Mutating a nanobody against a HIRAN domain-containing protein

The target is a HIRAN domain-containing protein from Rhodobacterales: MHPLIYSCKLMQTPSDLGRFRLCPGDDLEIGLDDDHVAMLARPRTWASRFVGRGLRPVGRVGSEHEASLRPLVEEGRHMRVRVVNVDGFVDRPEAITISVWVQG

The starting nanobody, numbered sequentially rather than by an antibody scheme, is: QVQLVESGGGMVQPGGSLRLSCAASGFTFSRSAMSWVRRAPGKGPEWVSTIFANETLTDYADSVKGRFTISRDNAKNTLYLQMNSLKPEDTALYYCAKFKDPFSDDYAYWGQGTQVTVSS

The predicted pose of the binder on its target:
């Protein structure tokens, strides 16, 4: 595997990001929904009365990175997204930084 | 306008199988993540499964893993849920759902639901 994105900050993070309790070293999933390449995680704490603990968006990368990632995700390339840094408090994070690695 | 119409529900005995369908219109189905949600009698809604536009990414509630399979046919704008090894606890009104905004926790569009009843 080689790095595709060394470091970038997640954009459009949800207002309740703290319920995911993201930590450096955590892996994220990549999903496609509408025009976005979304980074996904499971909530660690129960916050919704009707939605289970399924994968939910925790943010996206900027448009230039999305253009690079989308075709790789569409073709099913093996990829790894890892949390590199978390600014702020675990229950009220201010920023999440990630890296993206791709095989082949 | 977004429309979602579920079908395929019915009565089955425990251990039986059903396949649910959801006909979708009013949006670009092939680009959208889609979910199944169920509501058992006297309970709030429970998320069942999600399939993303990159179809190899699917997700399931622990209570249905290994028994249910979500799939989609983008040419027919149709979402499916294959339900095997059904249990009385699976009795519920099943809804097809779409997020209004991919970065929102809330579903914004729902069908009318299709009833699944599992009893001996």
């Amino acid at each position: 595997m080689h790095p595709l994105i060394y470091s970038c900050k997640l954009m459009q993070t949800p207002s309740d990001l703290g319920r995911f309790r993201l930590c450096p070293g955590d892996d994220l999933e990549i999903g496609l929904d509408d025009d976005h390449v979304a980074m996904l995680a499971r909530p660690r704490t129960w916050a919704s009365r009707f939605v289970g603990r399924g994968l939910r968006p925790v943010g996206r990368v900027g448009s230039e990175h999305e253009a690079s990632l989308r075709p790789l995700v569409e073709e099913g390339r093996h990829m790894r997204v890892r949390v590199v840094n978390v600014d702020g408090f675990v229950d009220r994070p201010e920023a999440i930084t990630i890296s993206v690695w791709v095989q082949g | 306008q977004v429309q979602l119409v579920e079908s395929g529900g019915g009565m089955v005995q425990p251990g039986g199988s059903l396949r649910l369908s959801c006909a979708a219109s009013g949006f670009t189905f092939s680009r959208s993540a889609m979910s199944w949600v169920r509501r058992a009698p006297g309970k709030g809604p429970e998320w069942v499964s999600t399939i993303f536009a990159n179809e190899t990414l699917t997700d399931y509630a622990d209570s249905v893993k290994g028994r249910f399979t979500i799939s989609r046919d983008n040419a027919k704008n149709t979402l499916y849920l294959q339900m095997n090894s059904l249990k009385p606890e699976d009795t519920a009104l099943y809804y097809c759902a779409k997020f209004k905004d991919p970065f929102s926790d809330d579903y914004a569009y729902w069908g009318q639901g299709t009833q699944v009843t599992v009893s001996s």

All structures here, and all verdicts on how a mutation affects binding, are computed rather than measured.

Round 1. The starting nanobody is the first template. Its D59, in CDR2, forms a salt bridge with target R42 and lies against target L55, hydrogen-bonding to that residue's backbone. What does D to Y at position 59 do?

Prediction: Computed binding goes down sharply, and no reliable bound structure emerges. Tyrosine cannot replace the negative charge facing R42, and its ring may be too large for the space. The template is unchanged.

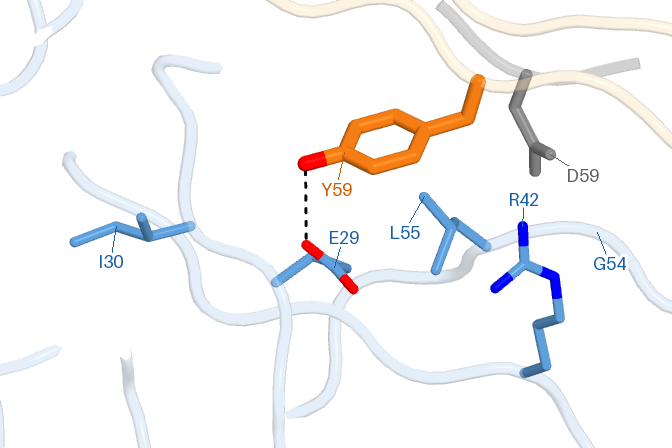
D to Y at position 59, with the old side chain gray, the new one orange, and target residues including R42 and L55 blue. Dashes in these pictures mark polar contacts in a single prediction; only those that persist from model to model count as bonds in the text.

Round 2. In CDR1, binder R31 makes a backbone hydrogen bond with target D34 and a salt bridge with D35, while lying near the target's positive R70. What follows from R to K at position 31?

Prediction: Expected affinity stays about the same. Lysine keeps both the backbone bond and the salt bridge, so either basic residue seems to suit this acidic loop. The template retains arginine.

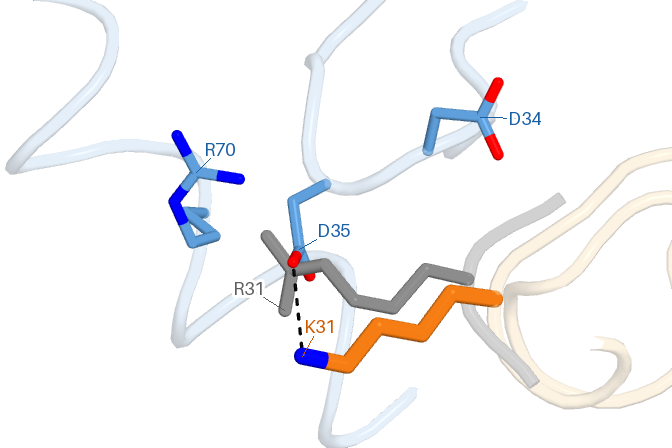
R to K at position 31, beside target D34, D35 and R70.

Round 3. Binder L57, in CDR2, only grazes target E29, I30, G31, L40 and L55, and binder D106, in CDR3, has no consistent partner. How does L to Y at position 57 fare together with D to Y at position 106?

Prediction: The pair is expected to reduce affinity greatly and is dropped. The nanobody's placement becomes uncertain, so the contacts cannot show which tyrosine is responsible.

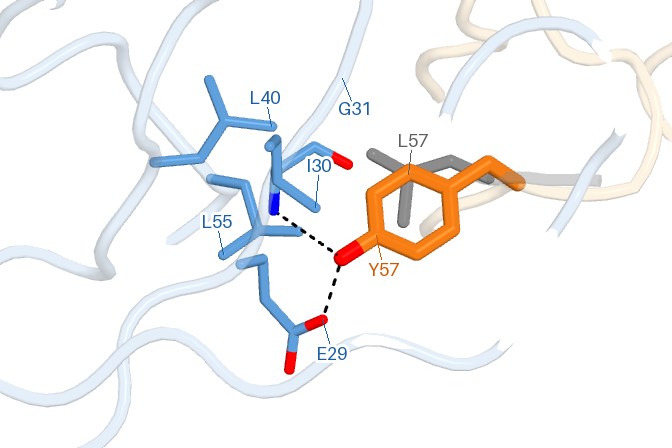
L to Y at position 57, among target E29, I30, G31, L40 and L55.

Round 4. Binder R31 and D59 form salt bridges with target D35 and R42, respectively. What happens with R to I at position 31 and D to E at position 59?

Prediction: Computed binding goes far down, with no dependable model of the complex, and neither mutation is kept. Isoleucine removes a charge, while the longer glutamate may misplace one; either could be the cause.

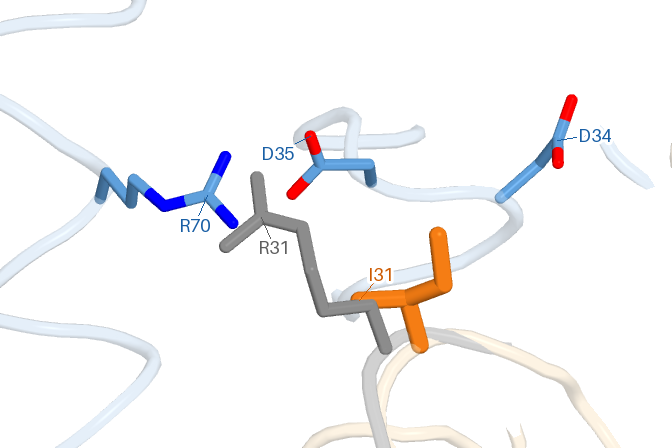
R to I at position 31, near target D34, D35 and R70.

Round 5. Binder A33, in CDR1, rests against target D33 and hydrogen-bonds to it through its own backbone. What is the effect of A to N at position 33?

Prediction: Computed binding goes down, so alanine stays. Asparagine makes its own hydrogen bond to D33, but the bonds from binder S32 to target D34 and from binder A53 to target L32 disappear. Accommodating it seems to disturb the neighbors.

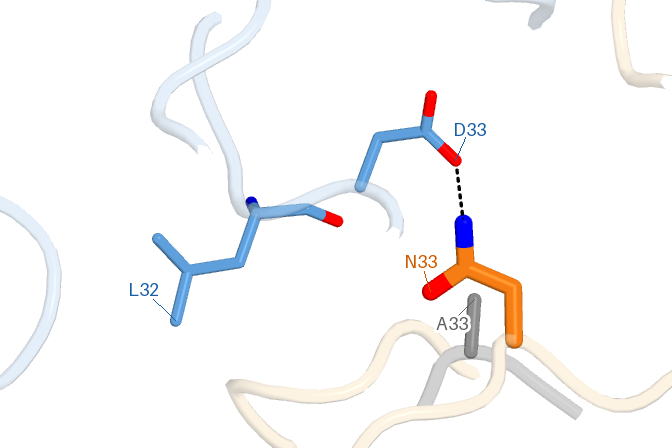
A to N at position 33, with target L32 and D33.

Round 6. Binder A33 touches target D33, while F103 in CDR3 nestles among target Q12, H36, A38, P57, G59 and R60. What if A to N at position 33 comes with F to I at position 103?

Prediction: This is expected to reduce affinity severely, and no clear binding arrangement remains. The asparagine alone costs less, which suggests that losing the broad aromatic ring adds to the damage. The template stands.

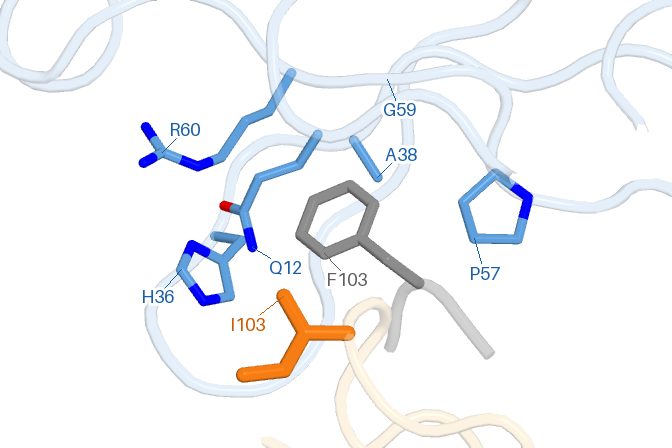
F to I at position 103, overlaid on the earlier design's pose, with target Q12, H36, A38, P57, G59 and R60.

Round 7. In CDR3, binder F99 leans on target R56, and binder P102 on target D33 and H36. What comes of F to P at position 99 with P to I at position 102?

Prediction: Computed binding goes up sharply, and this variant becomes the template. P99 has no lasting target contact, but I102 touches target G31, D33, H36 and A38, and its backbone hydrogen-bonds to D33. Binder R31 also gains a salt bridge with target D34, and framework V37 meets target V51. Unlike proline, isoleucine has a backbone NH to donate and a branched side chain to lay across the target's strands. That is a plausible explanation, though neither mutation is tested alone.

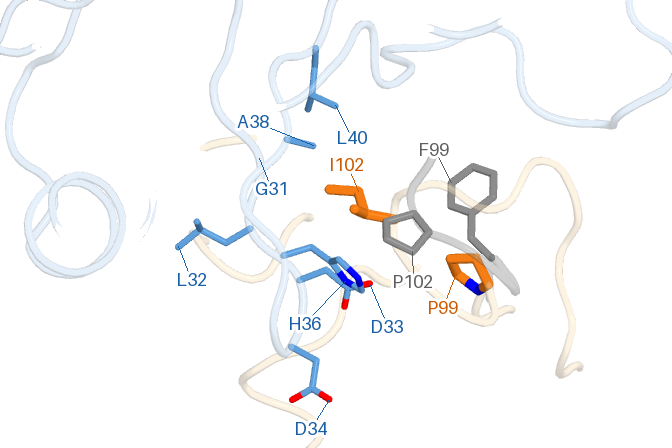
P to I at position 102 and F to P at position 99, with target residues including G31, D33, H36 and A38.

Round 8. Binder R31 now forms salt bridges with target D34 and D35. In CDR2, N54 hydrogen-bonds to the backbone of target I30 and L32 and touches G31 and V73. What do R to H at position 31 and N to R at position 54 bring?

Prediction: They are expected to reduce affinity and are not kept. H31 hydrogen-bonds to target D34 but forms no salt bridge. R54 still reaches target I30 and V73 but loses the bond to L32, as does binder A53. Both mutations may contribute.

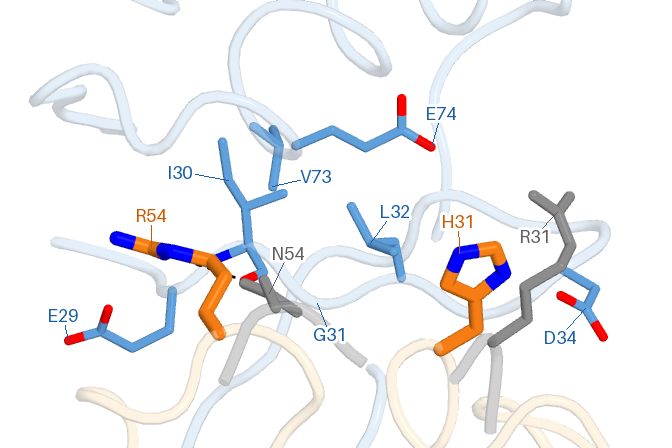
R to H at position 31 and N to R at position 54, with target residues including I30, L32, D34 and V73.

Round 9. In the current template, binder A33 makes only glancing contact with target D33. How does A to I at position 33 affect binding?

Prediction: The mutation is expected to enhance affinity, and it joins P99 and I102 in the template. I33 reaches target R53, while binder A53 gains contact with target D33 and binder I102 with target L40. The larger nonpolar side chain probably fills space beside the arginine that alanine leaves empty.

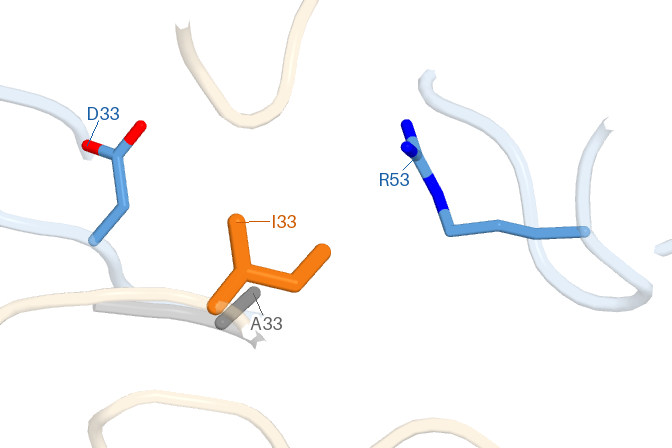
A to I at position 33, with target D33 and R53.

Round 10. Binder I33 touches target R53. In CDR3, Y107 lies against target V51 and G52 and hydrogen-bonds to the G52 backbone. What results from I to K at position 33 plus Y to L at position 107?

Prediction: Computed binding goes down steeply, and the template holds. K33 contacts target D33 instead of R53, and L107 contacts F50, with no bond to G52. Framework W47 also shifts from target G52 and R53 to F50 and V51. Together the mutations appear to loosen the grip on this target loop.

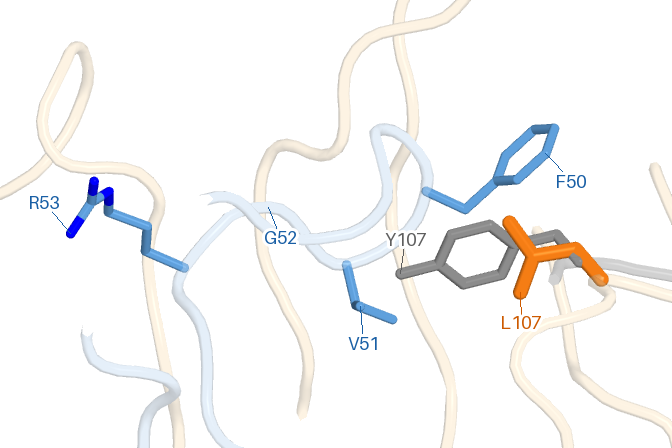
Y to L at position 107, beside target F50, V51, G52 and R53.

Round 11. Binder R31 engages target D34 through hydrogen bonds, close contact and a salt bridge. What does R to Y at position 31 do?

Prediction: Computed binding goes down, and arginine remains. Tyrosine still touches D34 and keeps the bond between the two backbones, but binder I33 loses target R53 and binder N54 loses target G31. A rigid, neutral ring may fit beside this acidic loop less well than a flexible, positive side chain.

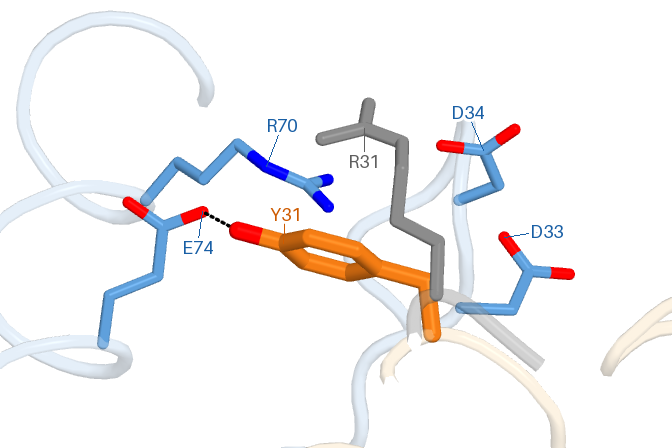
R to Y at position 31, near target D33, D34, R70 and E74.

Round 12. Binder A53, in CDR2, pairs its backbone with target L32 and touches D33. Binder I102 covers target G31, D33, H36, A38 and L40. How do A to Y at position 53 and I to R at position 102 fare?

Prediction: They are expected to reduce affinity greatly and are discarded. The complex can no longer be modelled reliably. Both put larger side chains into closely fitted spots, so crowding at either is plausible.

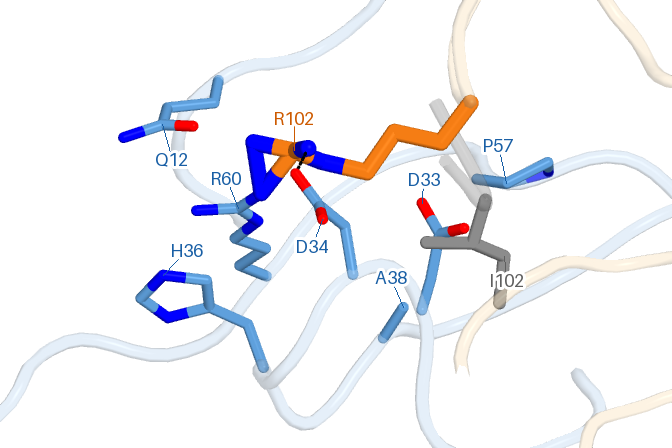
I to R at position 102, among target residues including D33, H36 and A38.

Round 13. Binder L57 rests on target E29. In CDR3, D101 touches target H36 and sits near D33, another negative residue. What happens with L to Q at position 57 and D to I at position 101?

Prediction: Computed binding goes far down, leaving the bound position unresolved and the template as it is. Any relief of charge repulsion is apparently outweighed, but there are no trustworthy contacts to explain how.

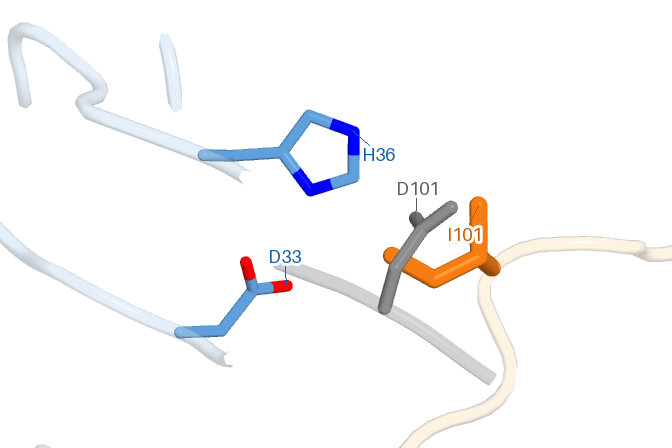
D to I at position 101, overlaid on the earlier design's pose, with target D33 and H36.

Round 14. Binder N54 hydrogen-bonds to the target backbone at I30 and L32 and touches G31 and the helix residue V73. What is the effect of N to V at position 54?

Prediction: Computed binding goes down, so asparagine is retained. Valine keeps only the V73 contact, and binder A53 loses its backbone bond to target L32. This target strand probably needs a polar partner, and valine's side chain cannot form hydrogen bonds.

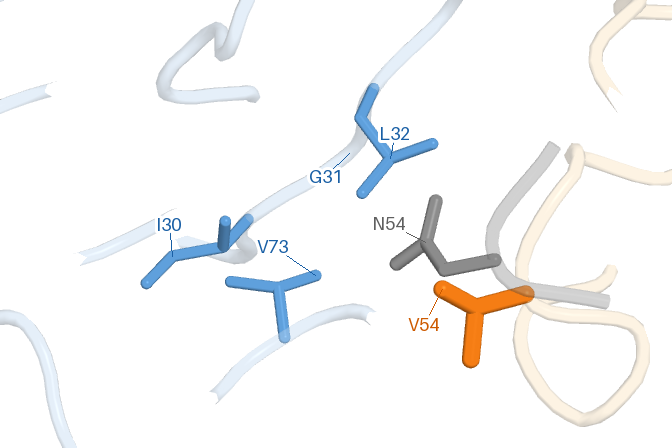
N to V at position 54, with target I30, G31, L32 and V73.

Round 15. Binder R31 has target D34 as its salt-bridge partner, rather than D35 as in round 2. What does R to K at position 31 do in this template?

Prediction: Computed binding is essentially unchanged, and the template keeps arginine. Lysine touches D34 and preserves the bond between the backbones, though it makes no salt bridge. That particular bridge therefore seems dispensable, at least while the position stays positive.

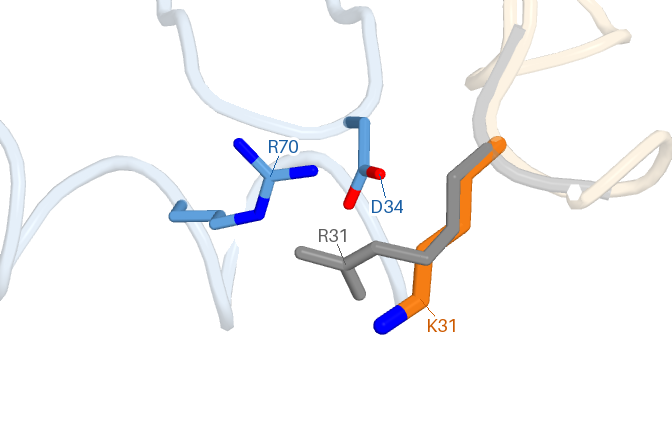
R to K at position 31, with target D34 and R70.

Round 16. Binder R31 holds target D34, and binder D101 lies against target H36, near D33. What if R to K at position 31 is combined with D to S at position 101?

Prediction: The combination is expected to reduce affinity sharply and is set aside. The S101 backbone hydrogen-bonds to target R53, but K31 keeps only its backbone bond, binder I102 loses target H36, and binder Y107 loses its bond to target G52. Since lysine alone changes little, serine is the likelier cause. Perhaps D101 helps hold CDR3 in shape.

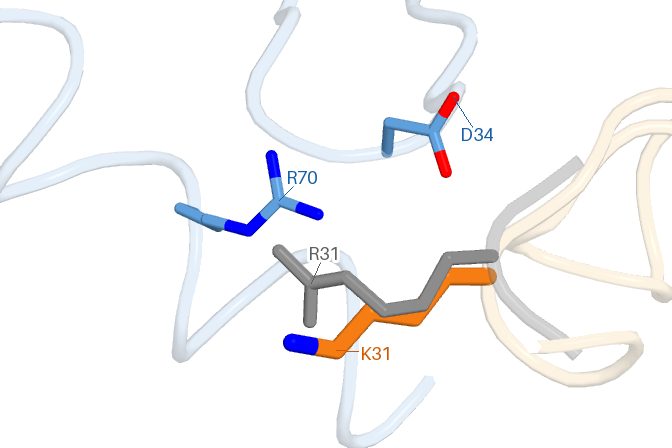
R to K at position 31, shown beside target D34 and R70.

Round 17. The ring of binder F103 sits among target Q12, H36, A38, P57 and R60. What follows from F to V at position 103?

Prediction: Computed binding goes down by a large margin, and phenylalanine stays. Valine reaches only H36 and R60, and binder A53 loses its backbone bond to target L32. A small branched side chain seems unable to fill this pocket, in line with the isoleucine variant of round 6.

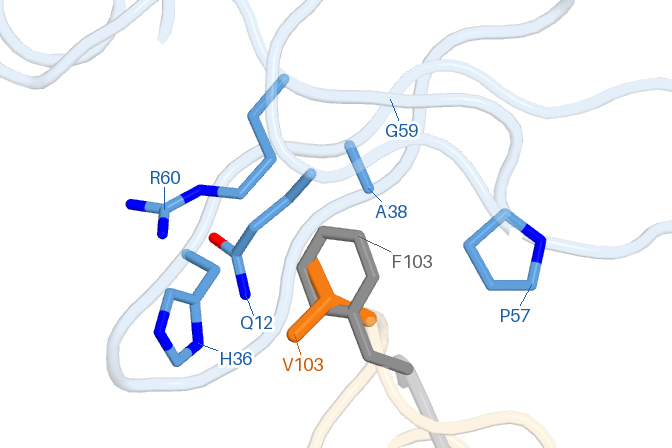
F to V at position 103, among target Q12, H36, A38, P57, G59 and R60.

Round 18. Binder R31 engages target D34, while S104 in CDR3 uses its backbone to hydrogen-bond with target R53. What comes of R to K at position 31 with S to F at position 104?

Prediction: The pair is expected to reduce affinity drastically, yields no credible bound structure, and is not adopted. Round 15 points away from lysine as the cause. More likely, phenylalanine crowds the site or bends CDR3 where a small serine fits.

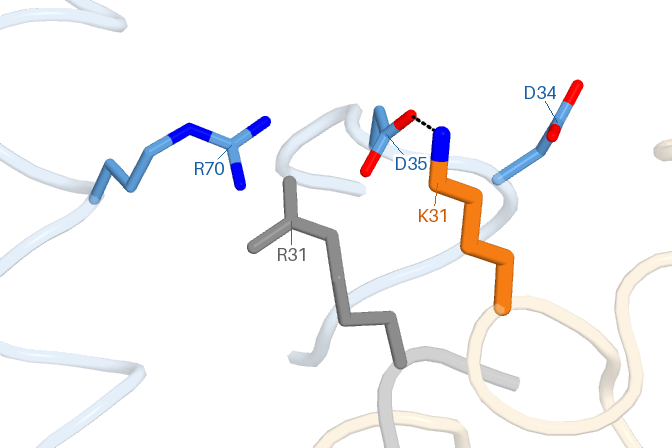
R to K at position 31, near target D34, D35 and R70.

The best design overall is the template from round 9, with A to I at position 33, F to P at position 99 and P to I at position 102. Its interface is modelled with confidence, and its computed binding is far above that of the starting nanobody.

Its sequence is: QVQLVESGGGMVQPGGSLRLSCAASGFTFSRSIMSWVRRAPGKGPEWVSTIFANETLTDYADSVKGRFTISRDNAKNTLYLQMNSLKPEDTALYYCAKPKDIFSDDYAYWGQGTQVTVSS

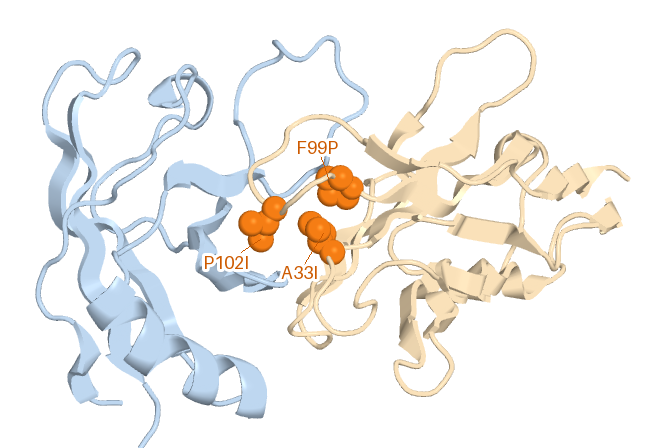
The whole final complex, with the target pale blue, the binder pale orange, and the side chains that differ from the start as orange spheres.

The predictions favor a binder whose CDR3 covers the target surface around H36 and A38 with sizeable nonpolar side chains: phenylalanine at 103 and isoleucine at 102, the latter supported only in company with proline at 99. They also favor isoleucine at binder position 33, against target R53. Around these, the preferred polar partners are asparagine at 54 for the backbone of target I30 and L32, aspartate at 59 for target R42, and arginine or lysine at 31 beside target D34. Paired mutations suggest keeping binder D101, despite its negative neighbor, along with the small S104 and, less certainly, A53 and Y107.

The predictions disfavor shrinking the side chain at binder position 103, removing the hydrogen-bonding group at 54, putting asparagine at 33, or placing tyrosine at 31 or 59. The backbone bond between binder A53 and target L32 also looks worth protecting, since it vanishes in several variants whose computed binding goes down.